The starting design was a nanobody of 120 residues, numbered sequentially along the chain. It was aimed at a DUF559 domain-containing protein from the Microgenomates group, and the target sequence used here may be only one domain of that protein. Every structure and every binding change described below was computed by a model that scores predicted interfaces; none was measured.

Target sequence: MRRRLVFNAPPLKNRRKQLRNRATEAERILWSCLKNNKLGYKFIRQYSVEGYVVDFYCPDKRLAVELDGEQHKSNVEYDEYRTKLLNAWGVKVIRFWNQEVKEKLTKVLHQIELTLPALP

Starting nanobody: QVQLVESGGGLVQPGGSLRLSCAASGFTFSDYIMSWVRQAPGEGFEWVSSIAPGGLTLDGDSAKGRFTTSRDDAKNTLYLQMSNLQPEDTGVYYCATGLSFVSLGRFGSWGQGTQVTVSS

Predicted structure:
């Protein structure tokens, strides 16, 4: 069951290419912790979910992890709208500032790990 | 059966050094994040450090600059080199493993601990 709301949404096609071409240091740092199923679940970088590209996605938990830079402060309404659309498609979204990943990585990891079930 | 056995604890004077070891068996050691956790008398557990497959380390505030965590996958052994020890470092040091960097509740197996006492 797919619901697509493109009304008033900014175009995403050029943004997806820009994000892949300009991976941030924060994205590299967090990926080093998530890759290779280190937390017991597969994460995928720059994954397209219902037409939106998310920074990291765990399919088994339908969990998106988004990293926000300073430009996202000026786009708060768009980010909230995007999150509501993803939630409508059953995707949980958690967000961190790039600076949190760089300076408070253990706190970021703790919050991600809390969203993953304990392994059997 | 998973087993984790810590050793190398003891009595040391302030400013001294100790090297703790954790011998692991009963699982594929090289696939898991390994962690050190400590508990001071009368206090809760404090995460000290973790090391992932491939050598990525994360250190808690208490470990930064003084403790070095390493692993030898050929020997199934986790190490903690502690230097410049202070009375506040007194406690029981536990080896733990799981698919988690920092979340104590997600560590699936724990050793029995080794006592470290820093005292004049």
């Amino acid at each position: 069951m797919r619901r697509r709301l493109v009304f008033n949404a900014p175009p995403l096609k050029n943004r997806r290419k820009q994000l892949r071409n300009r991976a941030t240091e924060a994205e590299r740092i967090l990926w080093s912790c998530l890759k290779n199923n280190k937390l017991g679940y597969k994460f995928i970088r720059q994954y397209s979910v219902e037409g939106y590209v998310v920074d990291f996605y765990c399919p088994d938990k339908r969990l998106a992890v988004e990293l926000d830079g300073e430009q996202h402060k000026s786009n708060v309404e768009y980010d909230e709208y995007r999150t509501k659309l993803l939630n409508a498609w059953g995707v949980k979204v958690i967000r961190f500032w790039n600076q949190e990943v760089k300076e408070k990585l253990t706190k970021v990891l703790h919050q991600i790990e809390l969203t993953l079930p304990a392994l059997p | 059966q998973v087993q984790l056995v810590e050793s190398g604890g003891g009595l040391v004077q302030p400013g001294g050094s100790l090297r703790l070891s954790c011998a692991a068996s009963g699982f594929t050691f090289s696939d898991y994040i390994m962690s050190w956790v400590r508990q001071a008398p009368g206090e809760g557990f404090e995460w000290v450090s973790s090391i992932a497959p491939g050598g990525l380390t994360l250190d808690g505030d208490s470990a930064k600059g003084r403790f070095t965590t390493s692993r030898d996958d050929a020997k199934n052994t986790l190490y903690l080199q502690m230097s410049n020890l202070q009375p506040e470092d007194t406690g029981v040091y536990y080896c733990a493993t799981g698919l988690s960097f920092v979340s104590l509740g997600r560590f699936g197996s724990w050793g029995q601990g080794t006592q470290v006492t820093v005292s004049s």

In the modelled complex, the nanobody sat on a surface built from target helices and loops. The helices supplied Ser32, Cys33 and the stretch from Leu105 to Glu113, while the loops supplied Asn37 to Gly40 and Leu116 to Leu119. This surface was largely nonpolar, with Lys38, His110 and Glu113 adding charge or polarity.

CDR3 of the binder did most of the work. Its Leu99, Phe101 and Val102 lay against nonpolar parts of the target, while Ser100, Ser103 and Arg106 gathered around the target's Glu113. Ile33 in CDR1 and Ala52 in CDR2 both rested on Lys38, CDR2's Leu56 met Ser32 and Cys33, and the framework residue Trp47 touched Thr106. Each variant below was compared with the running best, which was replaced only when a variant came out ahead.

### Variant 1: p.Leu99Ile

The p.Leu99Ile swap in CDR3 came out behind in the prediction, so the starting design remained the running best. Leu99 had packed against the target's Lys38, Leu39, Gly40 and Leu119; Ile99 kept all of these except Lys38. Elsewhere, binder Leu56 lost Ser32 and Cys33, and Val102 lost Leu109. Isoleucine is as nonpolar as leucine and about the same size, so a poorer fit of its branched shape is a possible reason, though only an inference.

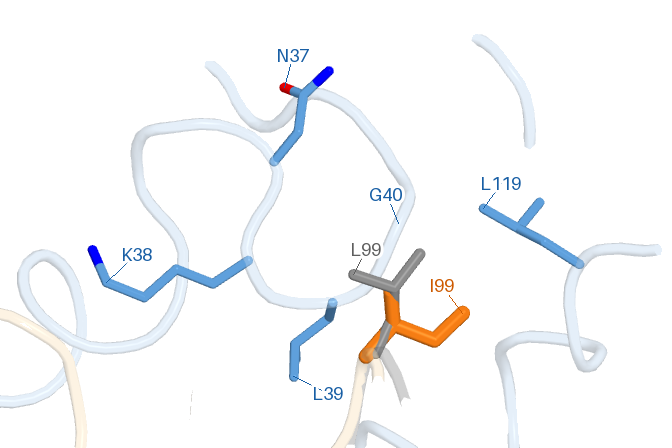
Close-up of p.Leu99Ile, with the old side chain in gray, the new one in orange, and target residues Lys38, Leu39, Gly40 and Leu119 among those in blue. Dashes in these pictures mark polar contacts in a single prediction; the text counts only contacts that most of the models share.

### Variant 2: p.Arg106Leu

The p.Arg106Leu swap, also in CDR3, was strongly disfavored by the calculation and was not carried forward. Arg106's side chain had hydrogen-bonded to the target's backbone at Leu39, Leu116 and Pro117, and had lain against Glu113. The model could not place the leucine version reliably, so there are no new contacts to read. Leucine has no charge and cannot hydrogen-bond through its side chain, which probably suits the surroundings of an acidic residue poorly.

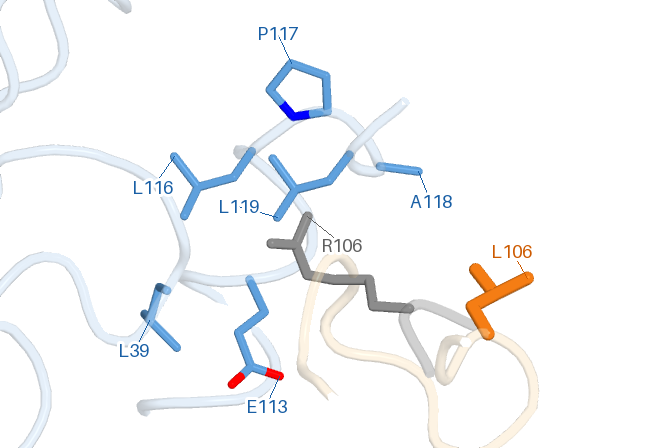
Close-up of p.Arg106Leu laid onto the earlier design's pose, with target residues Leu39, Glu113, Leu116 and Pro117.

### Variant 3: p.Ser100Lys

With p.Ser100Lys, the variant fell far behind in the prediction, and the running best stood. Ser100, in CDR3, had made a hydrogen bond to the target's Glu113. Lysine carries the opposite charge to that glutamate, so attraction might have been expected, yet the model returned no dependable placement. Lysine is also much longer than serine, and a lack of room for it is a plausible inference.

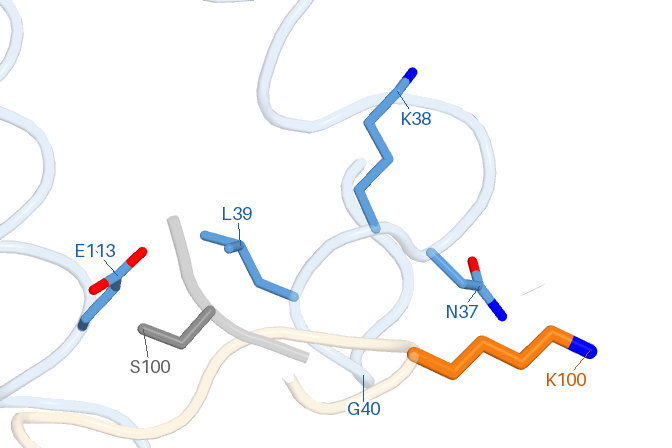
Close-up of p.Ser100Lys laid onto the earlier design's pose, with target residues including Lys38, Leu39 and Glu113.

### Variant 4: p.Phe101Leu

The calculation strongly disfavored p.Phe101Leu, and the swap was dropped. Phe101, in CDR3, had packed against Cys33, Lys38, Leu39 and Leu109 of the target, while its backbone hydrogen-bonded to Glu113. No trustworthy arrangement emerged for Leu101. Leucine is nonpolar too, but it is smaller and lacks the aromatic ring, so it probably filled this part of the surface less well.

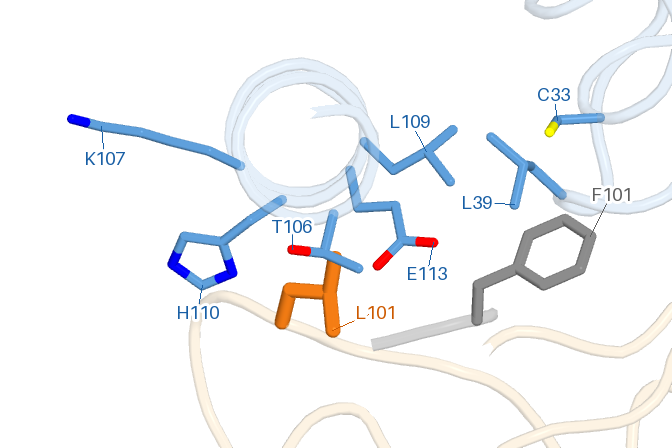
Close-up of p.Phe101Leu laid onto the earlier design's pose, with target residues including Cys33, Leu39, Leu109 and Glu113.

### Variant 5: p.Phe101Arg

At the same position, p.Phe101Arg also came out far behind in the prediction, leaving the running best unchanged. The contacts at stake were again those of Phe101 with Cys33, Lys38, Leu39 and Leu109. Arginine is long enough to reach, but it is charged rather than aromatic, and it would have arrived near the positively charged Lys38. That mismatch is the likely reason, although the model gave no firm pose in which to check it.

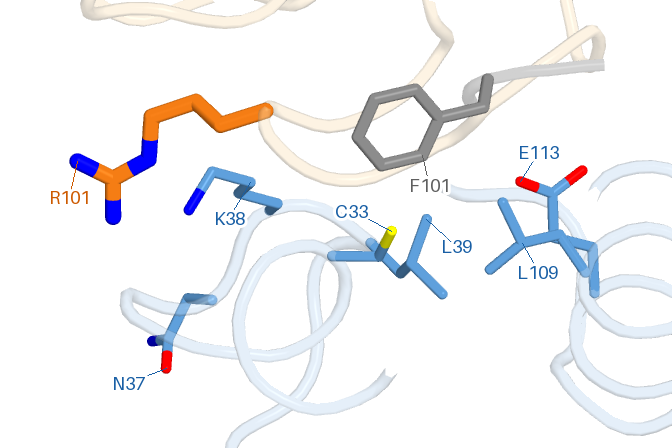
Close-up of p.Phe101Arg laid onto the earlier design's pose, with target residues including Cys33, Lys38, Leu39 and Leu109.

### Variant 6: p.Ser103Gly

The p.Ser103Gly swap was strongly disfavored by the calculation, so Ser103 stayed. This CDR3 serine had hydrogen-bonded through its side chain to the target's His110 and Glu113, and through its backbone to Glu113, which it also packed against. Glycine has no side chain to make the first kind of bond, and that loss probably mattered. The predicted placement was too uncertain to show what became of the rest.

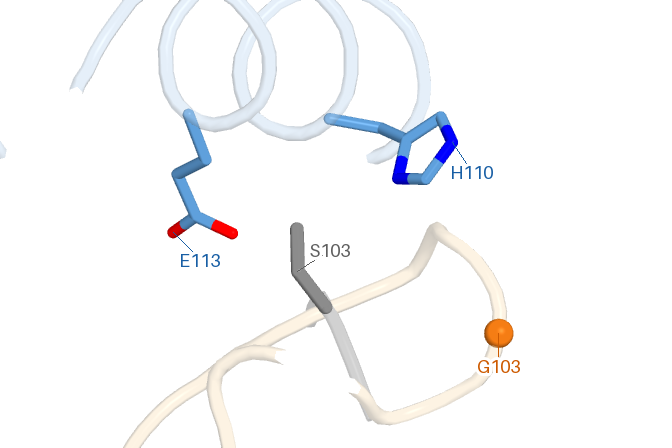
Close-up of p.Ser103Gly laid onto the earlier design's pose, with target residues His110 and Glu113.

### Variant 7: p.Ala52Trp

In CDR2, p.Ala52Trp came out far behind in the prediction and was set aside. Ala52 had made a modest contact with the target's Lys38. Tryptophan is vastly larger than alanine, and the probable trouble is that there was no space for it without disturbing the neighboring contacts. This is an inference from size alone, since the model did not settle on a credible pose.

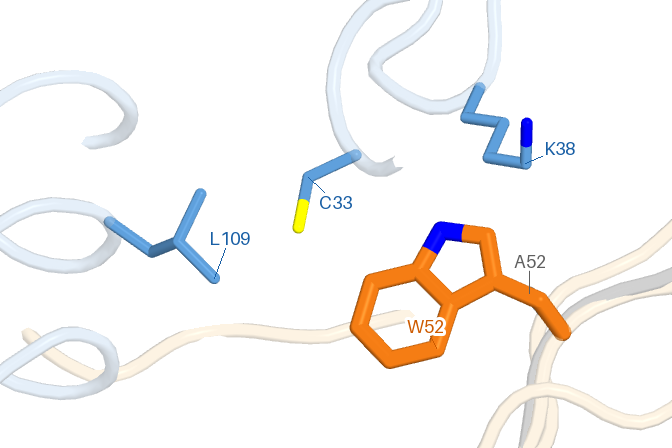
Close-up of p.Ala52Trp laid onto the earlier design's pose, with target residues Cys33, Lys38 and Leu109.

### Variant 8: p.Leu56Lys

The p.Leu56Lys swap, again in CDR2, was strongly disfavored by the calculation; the running best kept its leucine. Leu56 had rested against the target's Ser32 and Cys33. Lysine replaces a nonpolar side chain with a charged one, and neither of those target residues offers an opposite charge to reward it. That is the likeliest reading, with no reliable new interface to test it against.

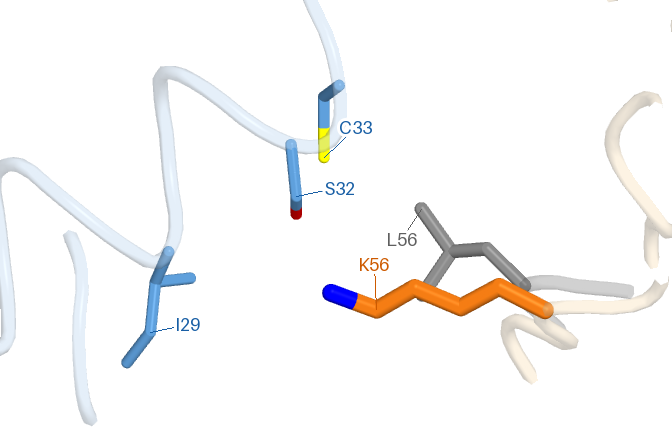
Close-up of p.Leu56Lys laid onto the earlier design's pose, with target residues Ile29, Ser32 and Cys33.

### Variant 9: p.Val102Pro

Swapping in proline, p.Val102Pro, put the variant far behind in the prediction, and it was not kept. Val102, in CDR3, had packed against Thr106, Leu109 and His110 on the target, with its backbone hydrogen-bonded to Glu113. Proline is also largely nonpolar, but its ring restricts the backbone, and this may not have suited the loop's shape. The variant's own pose could not be trusted.

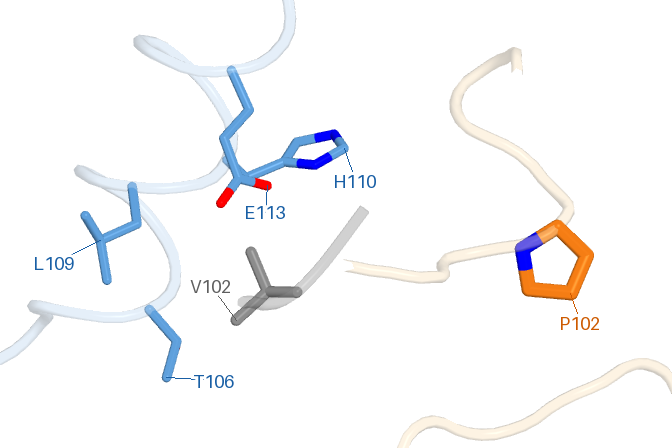
Close-up of p.Val102Pro laid onto the earlier design's pose, with target residues Thr106, Leu109, His110 and Glu113.

### Variant 10: p.Arg106Ile

A second nonpolar residue at position 106, p.Arg106Ile, was likewise strongly disfavored by the calculation, and Arg106 remained. The arginine side chain's hydrogen bonds to the backbone of Leu39, Leu116 and Pro117, and its contact with Glu113, were again what was at stake. Isoleucine, like leucine, is uncharged and has no hydrogen-bonding side chain, so the same inference applies. Once more, the model offered no dependable pose.

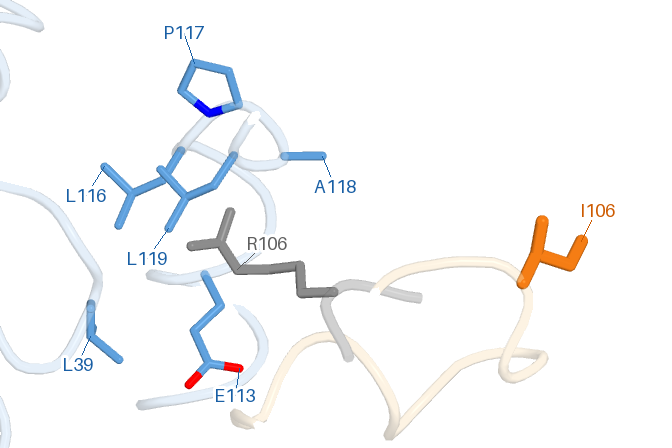
Close-up of p.Arg106Ile laid onto the earlier design's pose, with target residues Leu39, Glu113, Leu116 and Pro117.

### Variant 11: p.Leu99Tyr

The p.Leu99Tyr swap came out ahead in the prediction and became the running best. Tyr99 packed against the target's Leu39, Gly40 and Leu119, giving up Leu99's contact with Lys38. Elsewhere, Leu56 lost Ser32 and Cys33, and Val102 lost Thr106. The contact list therefore doesn't explain the gain: Ile99 touched the same target residues and fared worse. Tyrosine's larger, aromatic side chain may have covered the nonpolar loop better.

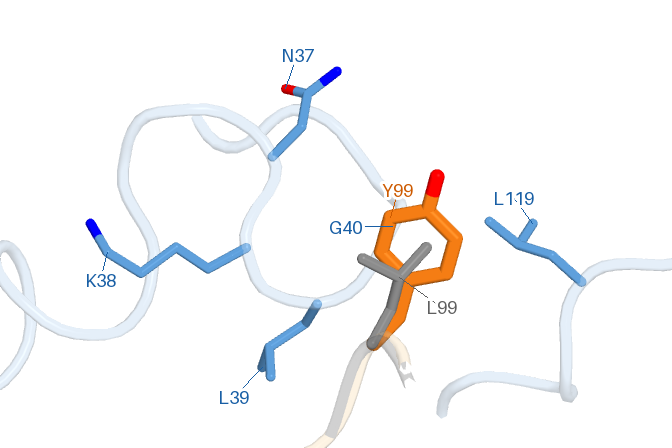
Close-up of p.Leu99Tyr, with target residues Lys38, Leu39, Gly40 and Leu119.

### Variant 12: p.Phe101Trp

Made on the Tyr99 design, p.Phe101Trp was favored by the calculation and took over as the running best. Phe101 had been packing against Cys33, Leu39 and Leu109. Trp101 gave up Leu39 but met Lys38, kept Cys33 and Leu109, and added a side-chain hydrogen bond to the backbone of Cys33. The hydrogen bond from its own backbone to Glu113 persisted. Nearby, Leu56 gained Ser32, and Val102 gained Thr106 and Leu109 but lost its backbone bond to Glu113. Tryptophan's larger aromatic surface, which can also hydrogen-bond, probably helped.

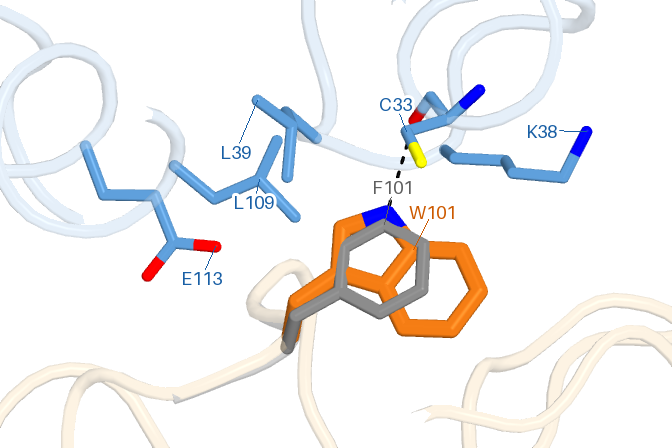
Close-up of p.Phe101Trp, with target residues Cys33, Lys38, Leu39, Leu109 and Glu113.

### Variant 13: p.Leu58Ile

In CDR2, p.Leu58Ile came out level with the running best, which was therefore retained. Leu58 had packed against the target's Leu105. Ile58 made only light contact there, and similarly grazed Cys33, Thr106 and Leu109. The two side chains are alike in size and polarity, which may be why the model had little to separate them.

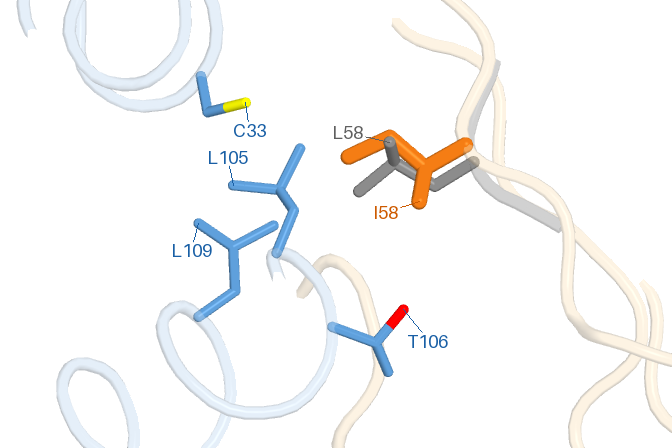
Close-up of p.Leu58Ile, with target residues Cys33, Leu105, Thr106 and Leu109.

### Variant 14: p.Ile33Asp

The p.Ile33Asp swap in CDR1 was strongly disfavored by the calculation and went no further. Ile33 had packed against the target's Lys38. Aspartate could in principle attract that positive charge, but it is smaller and far more polar than isoleucine. Losing the nonpolar bulk probably cost more than any attraction returned, though without a confident placement this stays an inference.

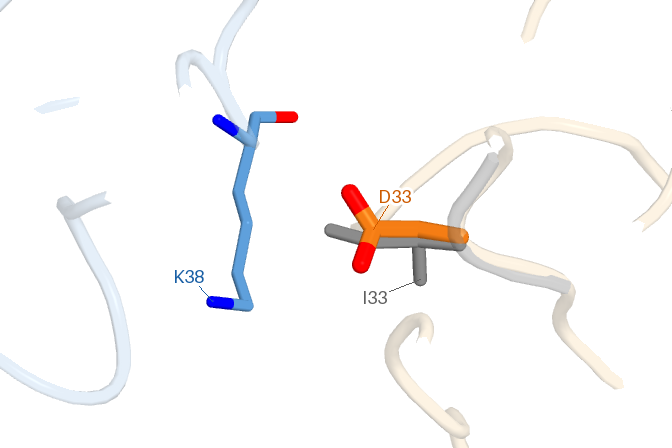
Close-up of p.Ile33Asp laid onto the earlier design's pose, with target residue Lys38.

### Variant 15: p.Ser100Glu

Position 100 came up again with p.Ser100Glu, which finished far behind in the prediction; Ser100 was retained. The serine's hydrogen bond to the target's Glu113 was once more at risk. Glutamate would set a negative charge near another, but Lys100, with the opposite charge, had also failed to find a credible pose. The inference that covers both is that a long, charged side chain does not fit where the small serine did.

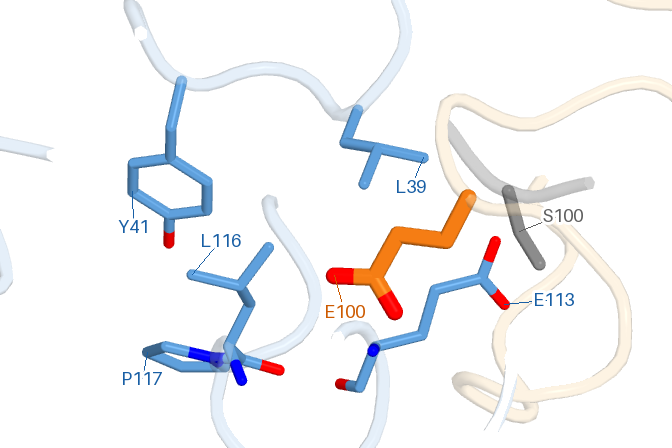
Close-up of p.Ser100Glu laid onto the earlier design's pose, with target residues including Leu39, Glu113, Leu116 and Pro117.

### Variant 16: p.Val102Lys

The calculation strongly disfavored p.Val102Lys, so the valine stayed in the running best. Val102 had been packing against Thr106, Leu109 and His110 of the target. Lysine would bring a charge and a longer chain to a spot where a compact nonpolar residue had nestled against Leu109, which is the probable objection. No new contacts could be read with any confidence.

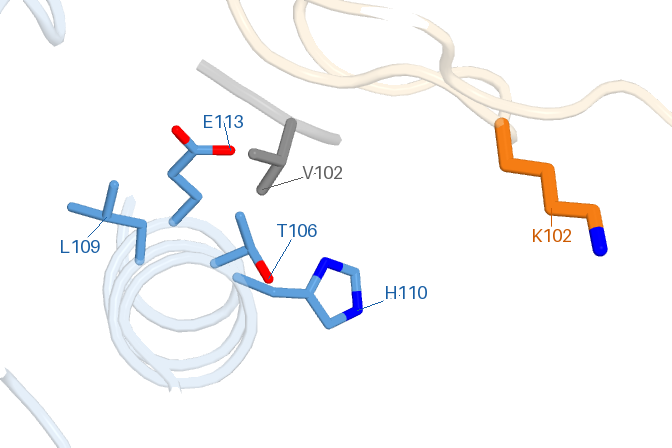
Close-up of p.Val102Lys laid onto the earlier design's pose, with target residues Thr106, Leu109, His110 and Glu113.

### Variant 17: p.Arg106His

The p.Arg106His swap came out about even in the prediction, and the running best kept Arg106. The arginine side chain had hydrogen-bonded to the backbone of Glu113, Leu116 and Pro117 and packed against Glu113. His106 lost those hydrogen bonds, kept its contact with Glu113 and added Ala118, while Val102 regained a backbone hydrogen bond to Glu113. Histidine is polar and can carry a positive charge, which may be why it was tolerated beside the glutamate.

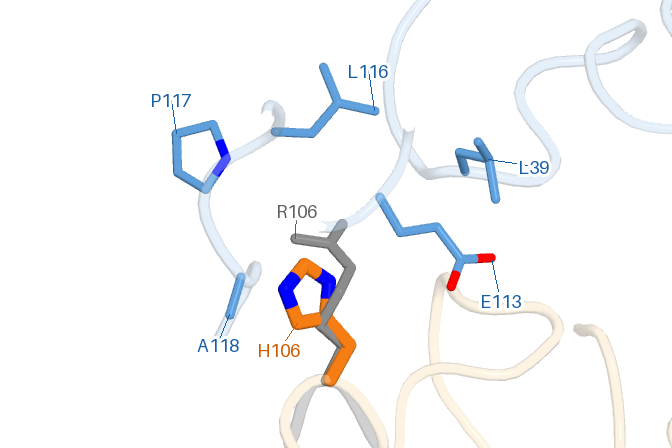
Close-up of p.Arg106His, with target residues Leu39, Glu113, Leu116, Pro117 and Ala118.

### The final design

The overall best was the starting nanobody with p.Leu99Tyr and p.Phe101Trp, and it came out far ahead of the start in the prediction, with a confidently modelled interface.

Final nanobody: QVQLVESGGGLVQPGGSLRLSCAASGFTFSDYIMSWVRQAPGEGFEWVSSIAPGGLTLDGDSAKGRFTTSRDDAKNTLYLQMSNLQPEDTGVYYCATGYSWVSLGRFGSWGQGTQVTVSS

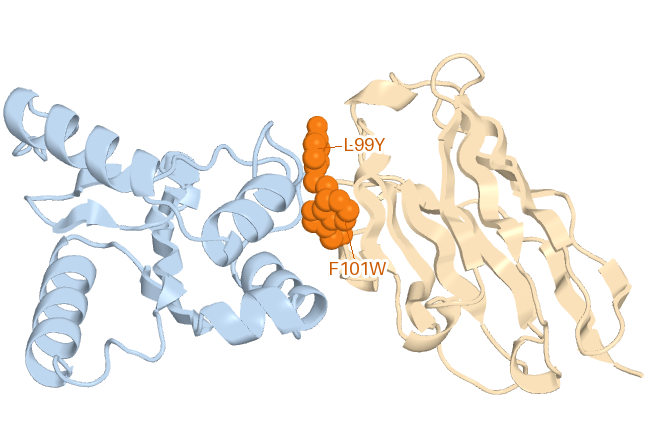
The whole final complex, with the target in pale blue, the binder in pale orange, and the side chains that differ from the start as orange spheres.

### What this target wants from a binder

The predictions favor a CDR3 that sets large aromatic side chains against the target's nonpolar surface. At position 101, tryptophan beside Cys33, Lys38 and Leu109 was preferred to phenylalanine, while leucine and arginine did badly. At position 99, next to Leu39, Gly40 and Leu119, tyrosine was preferred to leucine, and leucine to isoleucine. Position 102 favored a compact, nonpolar valine against Thr106, Leu109 and His110, over either proline or lysine.

Around the target's Glu113, the predictions favor small hydrogen-bonding residues: serine at 100, where both long charged replacements fared badly, and serine at 103, where glycine did. Position 106 favored arginine or histidine over leucine or isoleucine. Because histidine matched arginine without its hydrogen bonds, those bonds may matter less than polar or positive character. That remains tentative, since histidine was tried on a later design than the other two.

In the supporting loops, the predictions favor a nonpolar residue at 33 and a small one at 52, both near Lys38, and a nonpolar residue at 56 near Ser32 and Cys33. Position 58, near Leu105, accepted leucine or isoleucine equally. Trp47 touched Thr106 but was never varied, so its importance is unknown. The things to avoid are charge in the nonpolar contacts, bulk where the binder is small, and purely nonpolar side chains at 106 beside Glu113. Whether any of these designs binds in reality remains to be tested.